User: The target is large ribosomal subunit protein uL23.

Target sequence: MEHNDIIIAPVLTEKSSSLREEGKYVFRVDSRATKIQIKEAVAKLFNVKVEKCTVMNVEGKMRRVRYRAGKTSGWKKAIVKLAAGQSIKIFEGA

Starting minibinder: SNEEVREVVDQTLYNVQGLSDREQISIITLLIQYLLSKLRAAAGGPASRRRFLRRLIRRARRRLRRAIRRYRAEQQ

Predicted complex (target, then binder):
């Protein structure tokens, strides 16, 4: 799997904002991505040193889209902890 | 400093070039939010800094629009 297909989008919630104070950043990632792949992709994309990566699956939610009900697709979440003294500057505006 | 902000912009825009258009849209949007935050903090400061930040924002917005156009074309 190529690095450019691993990180889909940052996760920007109140919880993820709190985690950033701990040097932890949350991303939606490809469902097939491994911890090693995610660490390498984040390090390359943001020019940072990654200490640890935790992954978890997030189940889709039941939502009504227009006039039909359906379960949204699940997705994979990664919490990436950066080495001490490292930060991803572009998250400062979120 | 202006140089630090330029570096963040340059590195981000360089590093996203290998990503899918969807990923580029997500990251460039975050970059624009960062720049807008810096512009808000520059209120009441030197006009040259505000002009510099607005120039960077325009650059990032152009890249965002290109990525969005490519993404929409791929959906057809």
């Amino acid at each position: 799997m190529e690095h450019n297909d691993i990180i889909i989008a940052p996760v920007l919630t109140e919880k993820s904002s709190s985690l950033r104070e701990e040097g932890k950043y949350v991303f939606r990632v490809d469902s097939r991505a491994t911890k090693i792949q995610i660490k390498e992709a984040v390090a390359k994309l943001f020019n940072v040193k990654v200490e640890k990566c935790t992954v978890m699956n997030v189940e889709g939610k039941m939502r009504r889209v227009r006039y039909r009900a359906g379960k949204t697709s699940g997705w994979k979440k990664a919490i990436v902890k950066l080495a001490a003294g490292q930060s991803i500057k572009i998250f400062e505006g979120a | 400093s202006n140089e630090e902000v330029r570096e963040v912009v340059d590195q981000t825009l360089y590093n996203v070039q290998g990503l899918s258009d969807r990923e580029q849209i997500s990251i460039i949007t975050l970059l624009i939010q960062y720049l807008l935050s810096k512009l808000r903090a520059a209120a009441g400061g030197p006009a040259s800094r505000r002009r510099f930040l607005r120039r960077l924002i325009r650059r990032a917005r152009r890249r965002l629009r290109r990525a969005i156009r490519r993404y929409r074309a791929e959906q057809q």

All structures and binding effects here come from computation rather than measurement.

What do the binder swaps L31A and Y34I do together?

Expert: Predicted binding is much weaker. In the binder's second helix, Leu31 grazes target Ile90, while Tyr34 rests against Lys89 and Ile90. Smaller side chains may cover this patch poorly, but the variant cannot be placed reliably, and neither swap is isolated. The starting design stays the parent, the best design so far.

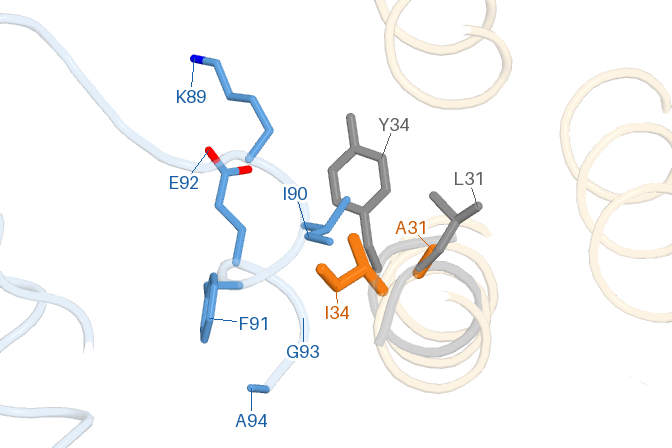
L31A and Y34I on the parent's pose near target Lys89 and Ile90, with old side chains gray, new ones orange and target residues blue. Here and below, any dashes link polar atoms that lie close in one sampled model; only those that persist from model to model count as bonds in the text.

User: What about S37N?

Expert: Predicted affinity falls sharply. Binder Ser37 only brushes target Glu92 and Gly93, yet with asparagine no dependable complex emerges. Such light contacts do not explain the loss.

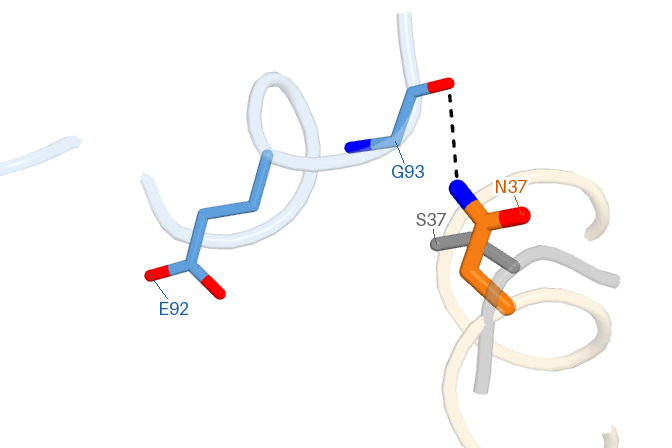
S37N beside target Glu92 and Gly93.

User: And the charge reversal K38E?

Expert: Predicted binding is about the same, so the parent stays. Binder Lys38 forms a salt bridge with target Glu92, whereas glutamate finds no lasting partner. The bridge apparently adds little.

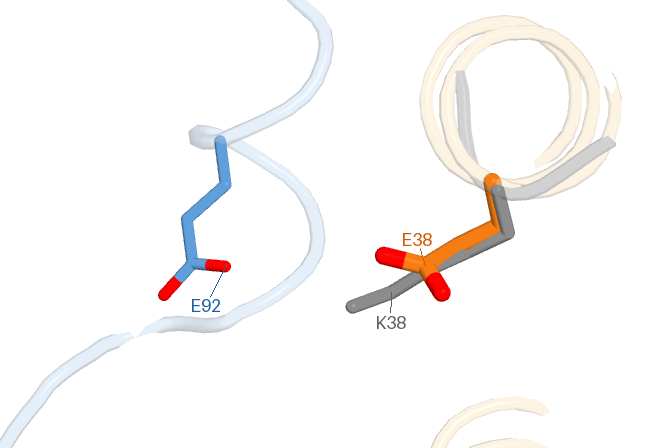
K38E beside target Glu92.

User: How does N15M fare in the first helix?

Expert: This variant is predicted to bind far more weakly, and its placement is uncertain. Binder Asn15 lies against target Leu45 and hydrogen-bonds to its backbone. Methionine lacks the amide for that bond, which may account for the loss.

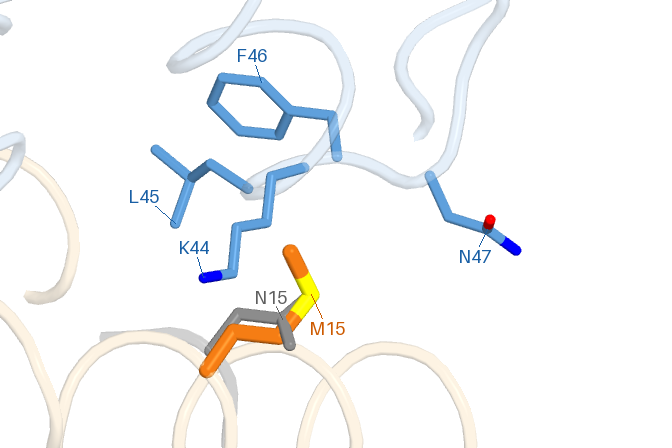
N15M near target Lys44, Leu45, Phe46 and Asn47.

User: What happens with V8R plus Y34F?

Expert: Predicted affinity falls steeply, with no trustworthy bound arrangement. Binder Val8 touches target Lys89, and Tyr34 touches Lys89 and Ile90. Arginine might repel the lysine, or tyrosine's hydroxyl might be missed; the pair cannot separate these possibilities.

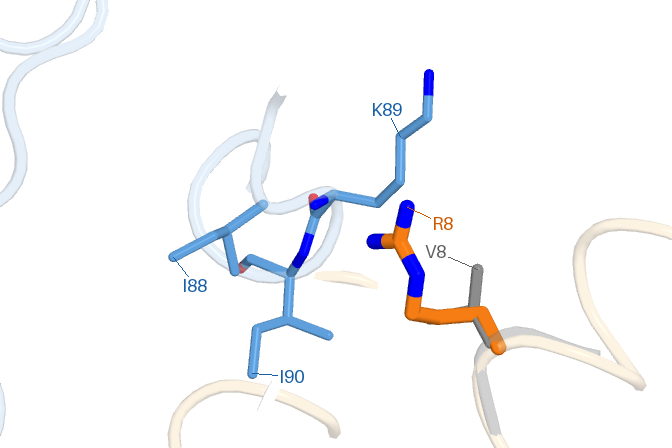
V8R on the parent's pose near target Ile88, Lys89 and Ile90.

User: What about L19F, in the loop between the helices?

Expert: Predicted binding is much stronger. Binder Leu19 contacts target Asn4 and Leu45, whereas Phe19 sits against Ala41, Lys44 and Leu45. The broad ring probably covers the nonpolar surface of this target helix better, outweighing a lost contact between binder Ser26 and target Ala9. This variant becomes the parent.

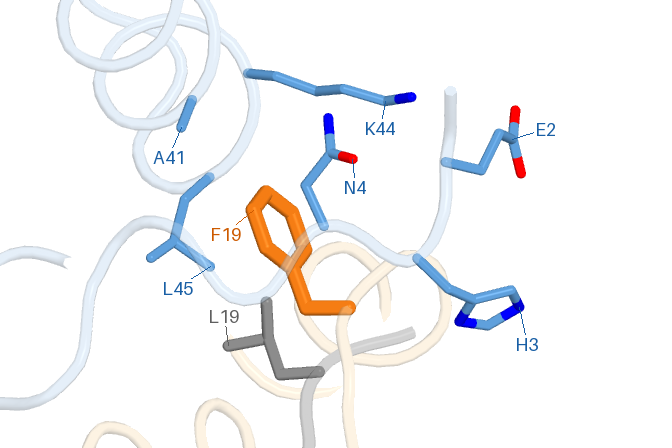
L19F near target Asn4, Ala41, Lys44 and Leu45.

User: And E23N, early in the second helix?

Expert: Predicted affinity falls. Binder Glu23 hydrogen-bonds to the backbone of target Ile6 and Ile7, though it lies against the similarly charged Asp5. Asparagine bonds to the backbone of Asn4 and Ile7 instead, and binder Phe19, Ser20 and Ser26 gain contacts. These changes leave the decline unexplained, but removing the charge is evidently not enough.

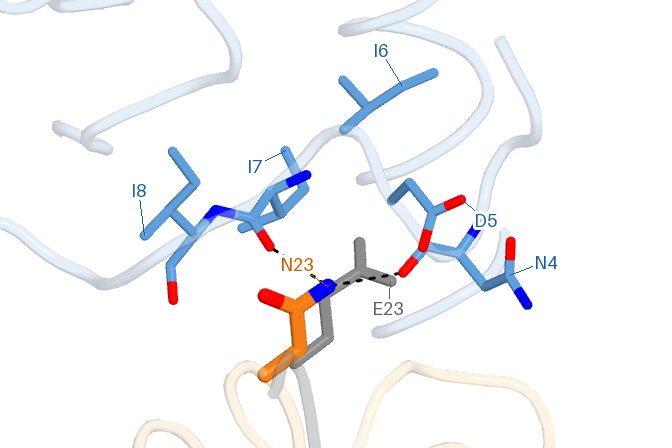
E23N near target Asn4, Asp5, Ile6 and Ile7.

User: What does F19M do?

Expert: It makes predicted binding much weaker, and no reliable complex remains. Binder Phe19 covers target Ala41, Lys44 and Leu45. Since methionine and leucine both do worse, the patch seems to favor a flat, rigid ring over hydrophobicity alone.

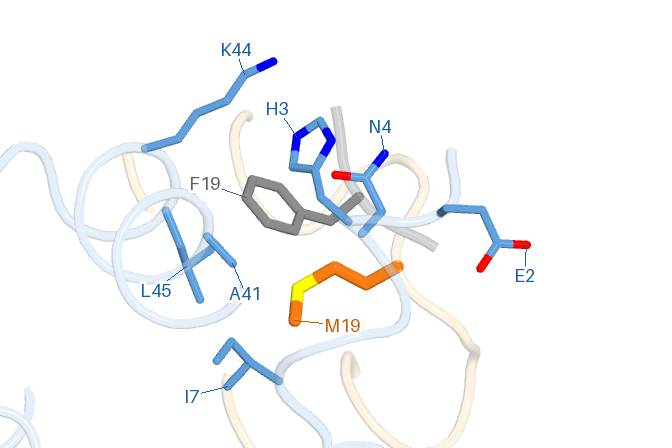
F19M near target Ala41, Lys44 and Leu45.

User: How about S20K, next along the loop?

Expert: The variant is predicted to bind much more weakly. Binder Ser20 hydrogen-bonds to target Asp5, while lysine leans on His3 without pairing with that acid. Binder Val16 gains contact with target Leu45, but the short polar link plausibly matters more.

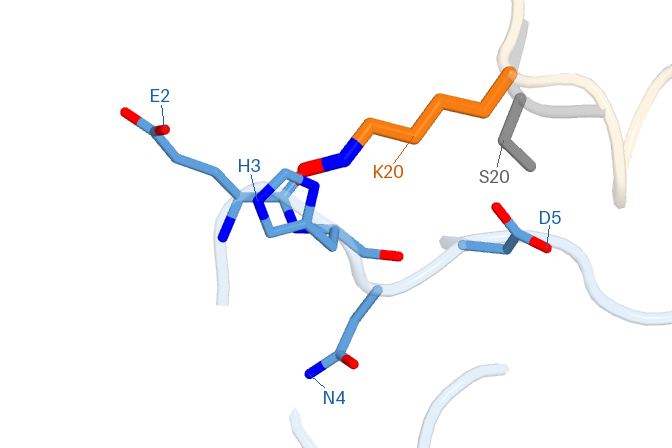
S20K near target His3, Asn4 and Asp5.

User: What about I27Y with L30Y?

Expert: Predicted affinity falls a long way, leaving the binding mode unresolved. In the middle of the second helix, binder Ile27 meets target Leu45 and Phe46, and binder Leu30 nestles against Pro10, Ile90 and Phe91. Tyrosine may be too bulky or polar for this hydrophobic surface at either position, or both.

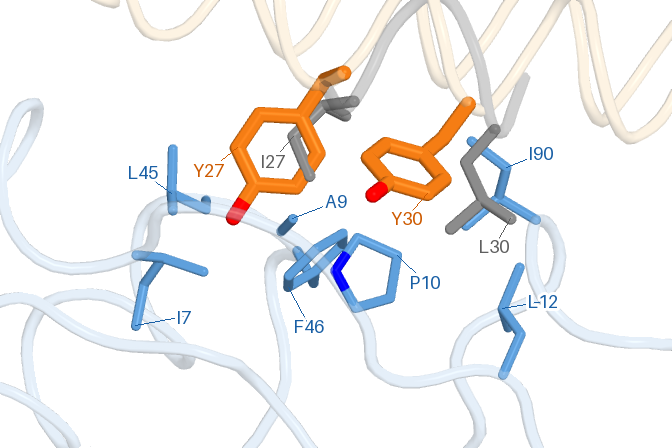
I27Y and L30Y near target Pro10, Leu45, Phe46 and Ile90.

User: And E23R with Y34L?

Expert: Predicted binding is far weaker. In the parent, Glu23 bonds to the backbone of target Ile6 and Ile7, and Tyr34 covers target Lys89 and Ile90. Arginine could complement target Asp5 but may be too long, while leucine gives up the ring. Without a credible structure, the cause stays open.

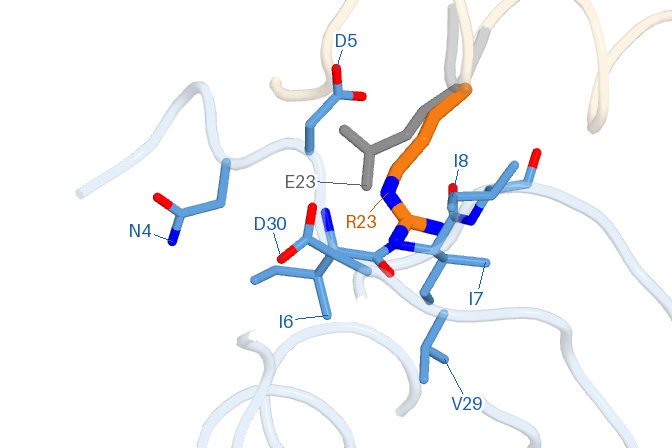
E23R on the parent's pose near target Asp5, Ile6 and Ile7.

User: What about V8T with E23T?

Expert: Predicted affinity rises greatly, making this the new parent. Binder Thr23 keeps a backbone hydrogen bond to target Ile7 and rests against that residue, without placing a negative charge beside Asp5. The binder's loop also gains contacts: Phe19 with target Asn4, and Ser20 with Asp5 and, through a bond between backbones, Asn4.

Binder Thr8 only skims target Lys89 and Ile90, where valine sits firmly against Lys89. Threonine's hydroxyl and methyl plausibly suit position 23, but neither swap can be credited alone.

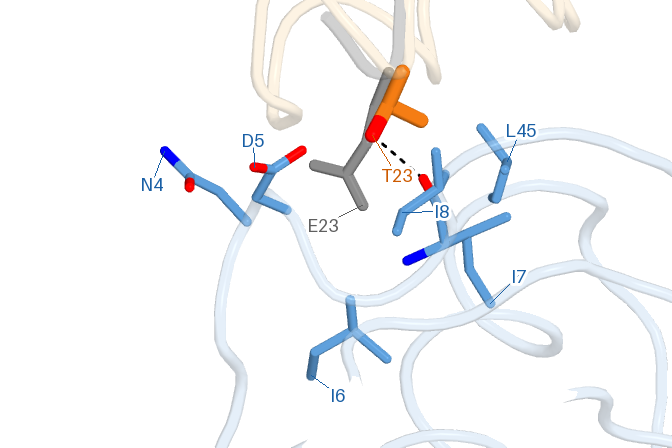
E23T near target Asn4, Asp5 and Ile7.

User: How do R22H and L31M fare?

Expert: Predicted affinity holds about level, and neither swap is kept. Binder His22 retains arginine's contact with target Ile8 but loses the salt bridge to Asp5, while binder Met31 meets Ile90 more fully than leucine does. The effects may cancel, or both may be small.

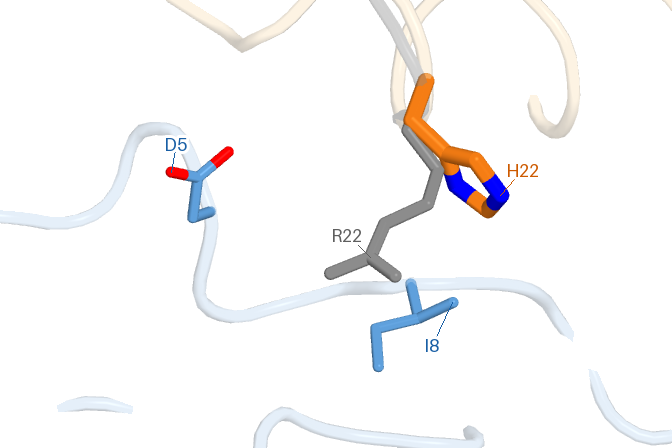
R22H beside target Asp5 and Ile8.

User: What does T8Q do?

Expert: Predicted binding is essentially unchanged. Binder Gln8 lies more closely against target Lys89 than threonine does, and binder Gln11 gains a hydrogen bond to the backbone of Phe46. The additions bring no clear benefit, so Thr8 stays.

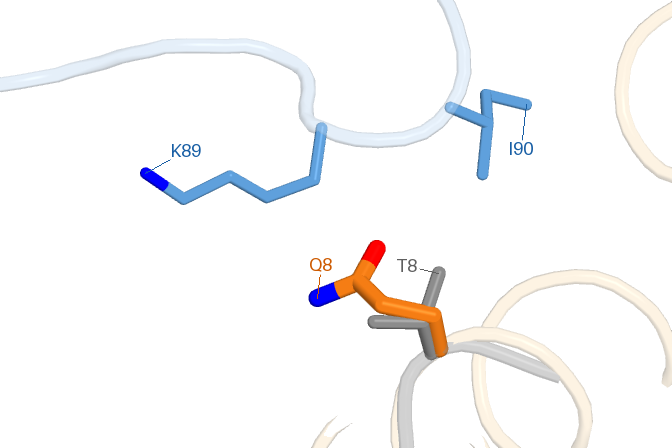
T8Q beside target Lys89 and Ile90.

User: And Y34F with S37R?

Expert: This pair is predicted to bind more weakly. Binder Phe34 preserves tyrosine's contacts with target Lys89 and Ile90. Binder Arg37 reaches beyond serine's light touch, bonding to the backbone of Ile90 and Glu92 and lying along Gly93 and Ala94. The bridge from binder Lys38 to target Glu92 disappears, but K38E suggests it is dispensable, so the contacts offer no clear explanation.

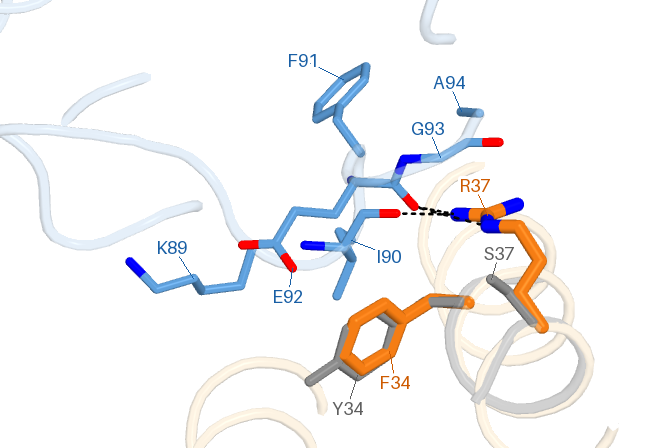
Y34F and S37R near target Lys89, Ile90, Glu92, Gly93 and Ala94.

User: What about Q11L?

Expert: There is no appreciable change in predicted affinity, so the parent stays. Both side chains rest against target Asn47, suggesting that this first-helix position does not need an amide. New contacts from binder Val16 to target Leu45, and from binder Phe19 to His3, bring no net gain.

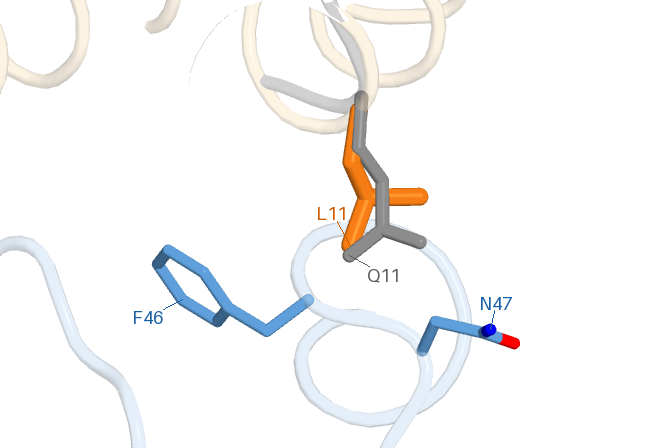
Q11L beside target Phe46 and Asn47.

User: And G18Y with S20A?

Expert: Predicted binding stays much the same, and the parent is retained. Like glycine, binder Tyr18 only brushes target Asn4, adding a faint touch on Lys44. Binder Ala20 loses the hydrogen bond to target Asp5 but still lies against it and keeps the backbone bond to Asn4. Read alongside S20K, this suggests that small size matters more at position 20 than the hydroxyl.

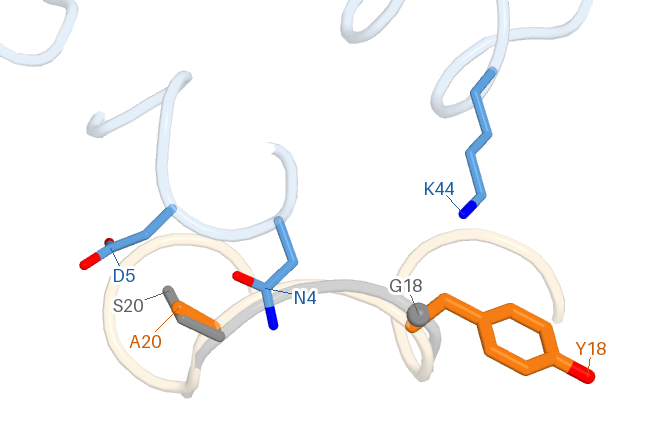
G18Y and S20A near target Asn4, Asp5 and Lys44.

User: Which design comes out best overall?

Expert: The variant carrying V8T, L19F and E23T, which is predicted to bind far more tightly than the start, in a confidently modelled complex.

Its sequence: SNEEVRETVDQTLYNVQGFSDRTQISIITLLIQYLLSKLRAAAGGPASRRRFLRRLIRRARRRLRRAIRRYRAEQQ

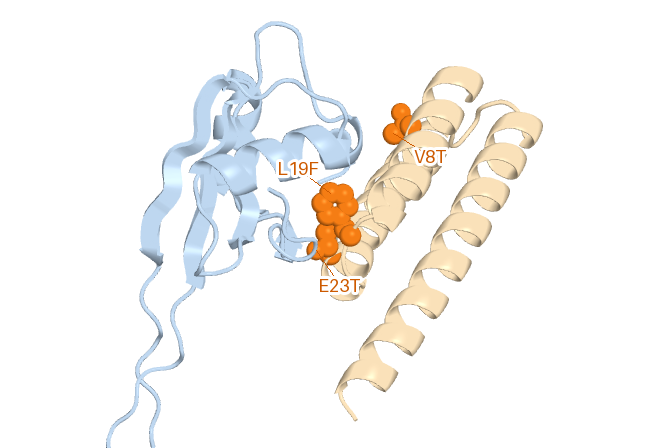
The whole final complex, with the target pale blue, the binder pale orange and the side chains from V8T, L19F and E23T as orange spheres.

User: What does this target want from a binder?

Expert: The predictions favor an aromatic ring at binder position 19, against target Ala41, Lys44 and Leu45. Along target Asn4 to Ile7, they favor a small residue at binder position 20 and probably threonine at 23, combining a backbone hydrogen bond with nonpolar contact. They also favor keeping binder Asn15 for its bond to target Leu45, and binder Ser37 for reasons that remain unclear.

Binder Ile27, Leu30 and Tyr34 appear to carry the hydrophobic contact with target Leu45, Phe46, Ile90 and Phe91, although that evidence comes from paired swaps. Binder positions 8, 11 and 38 tolerate glutamine, leucine and glutamate, respectively.

The predictions argue against methionine at 15 or 19, lysine at 20 and asparagine at 23 or 37, and, less certainly, against tyrosines at 27 and 30 or replacing Tyr34.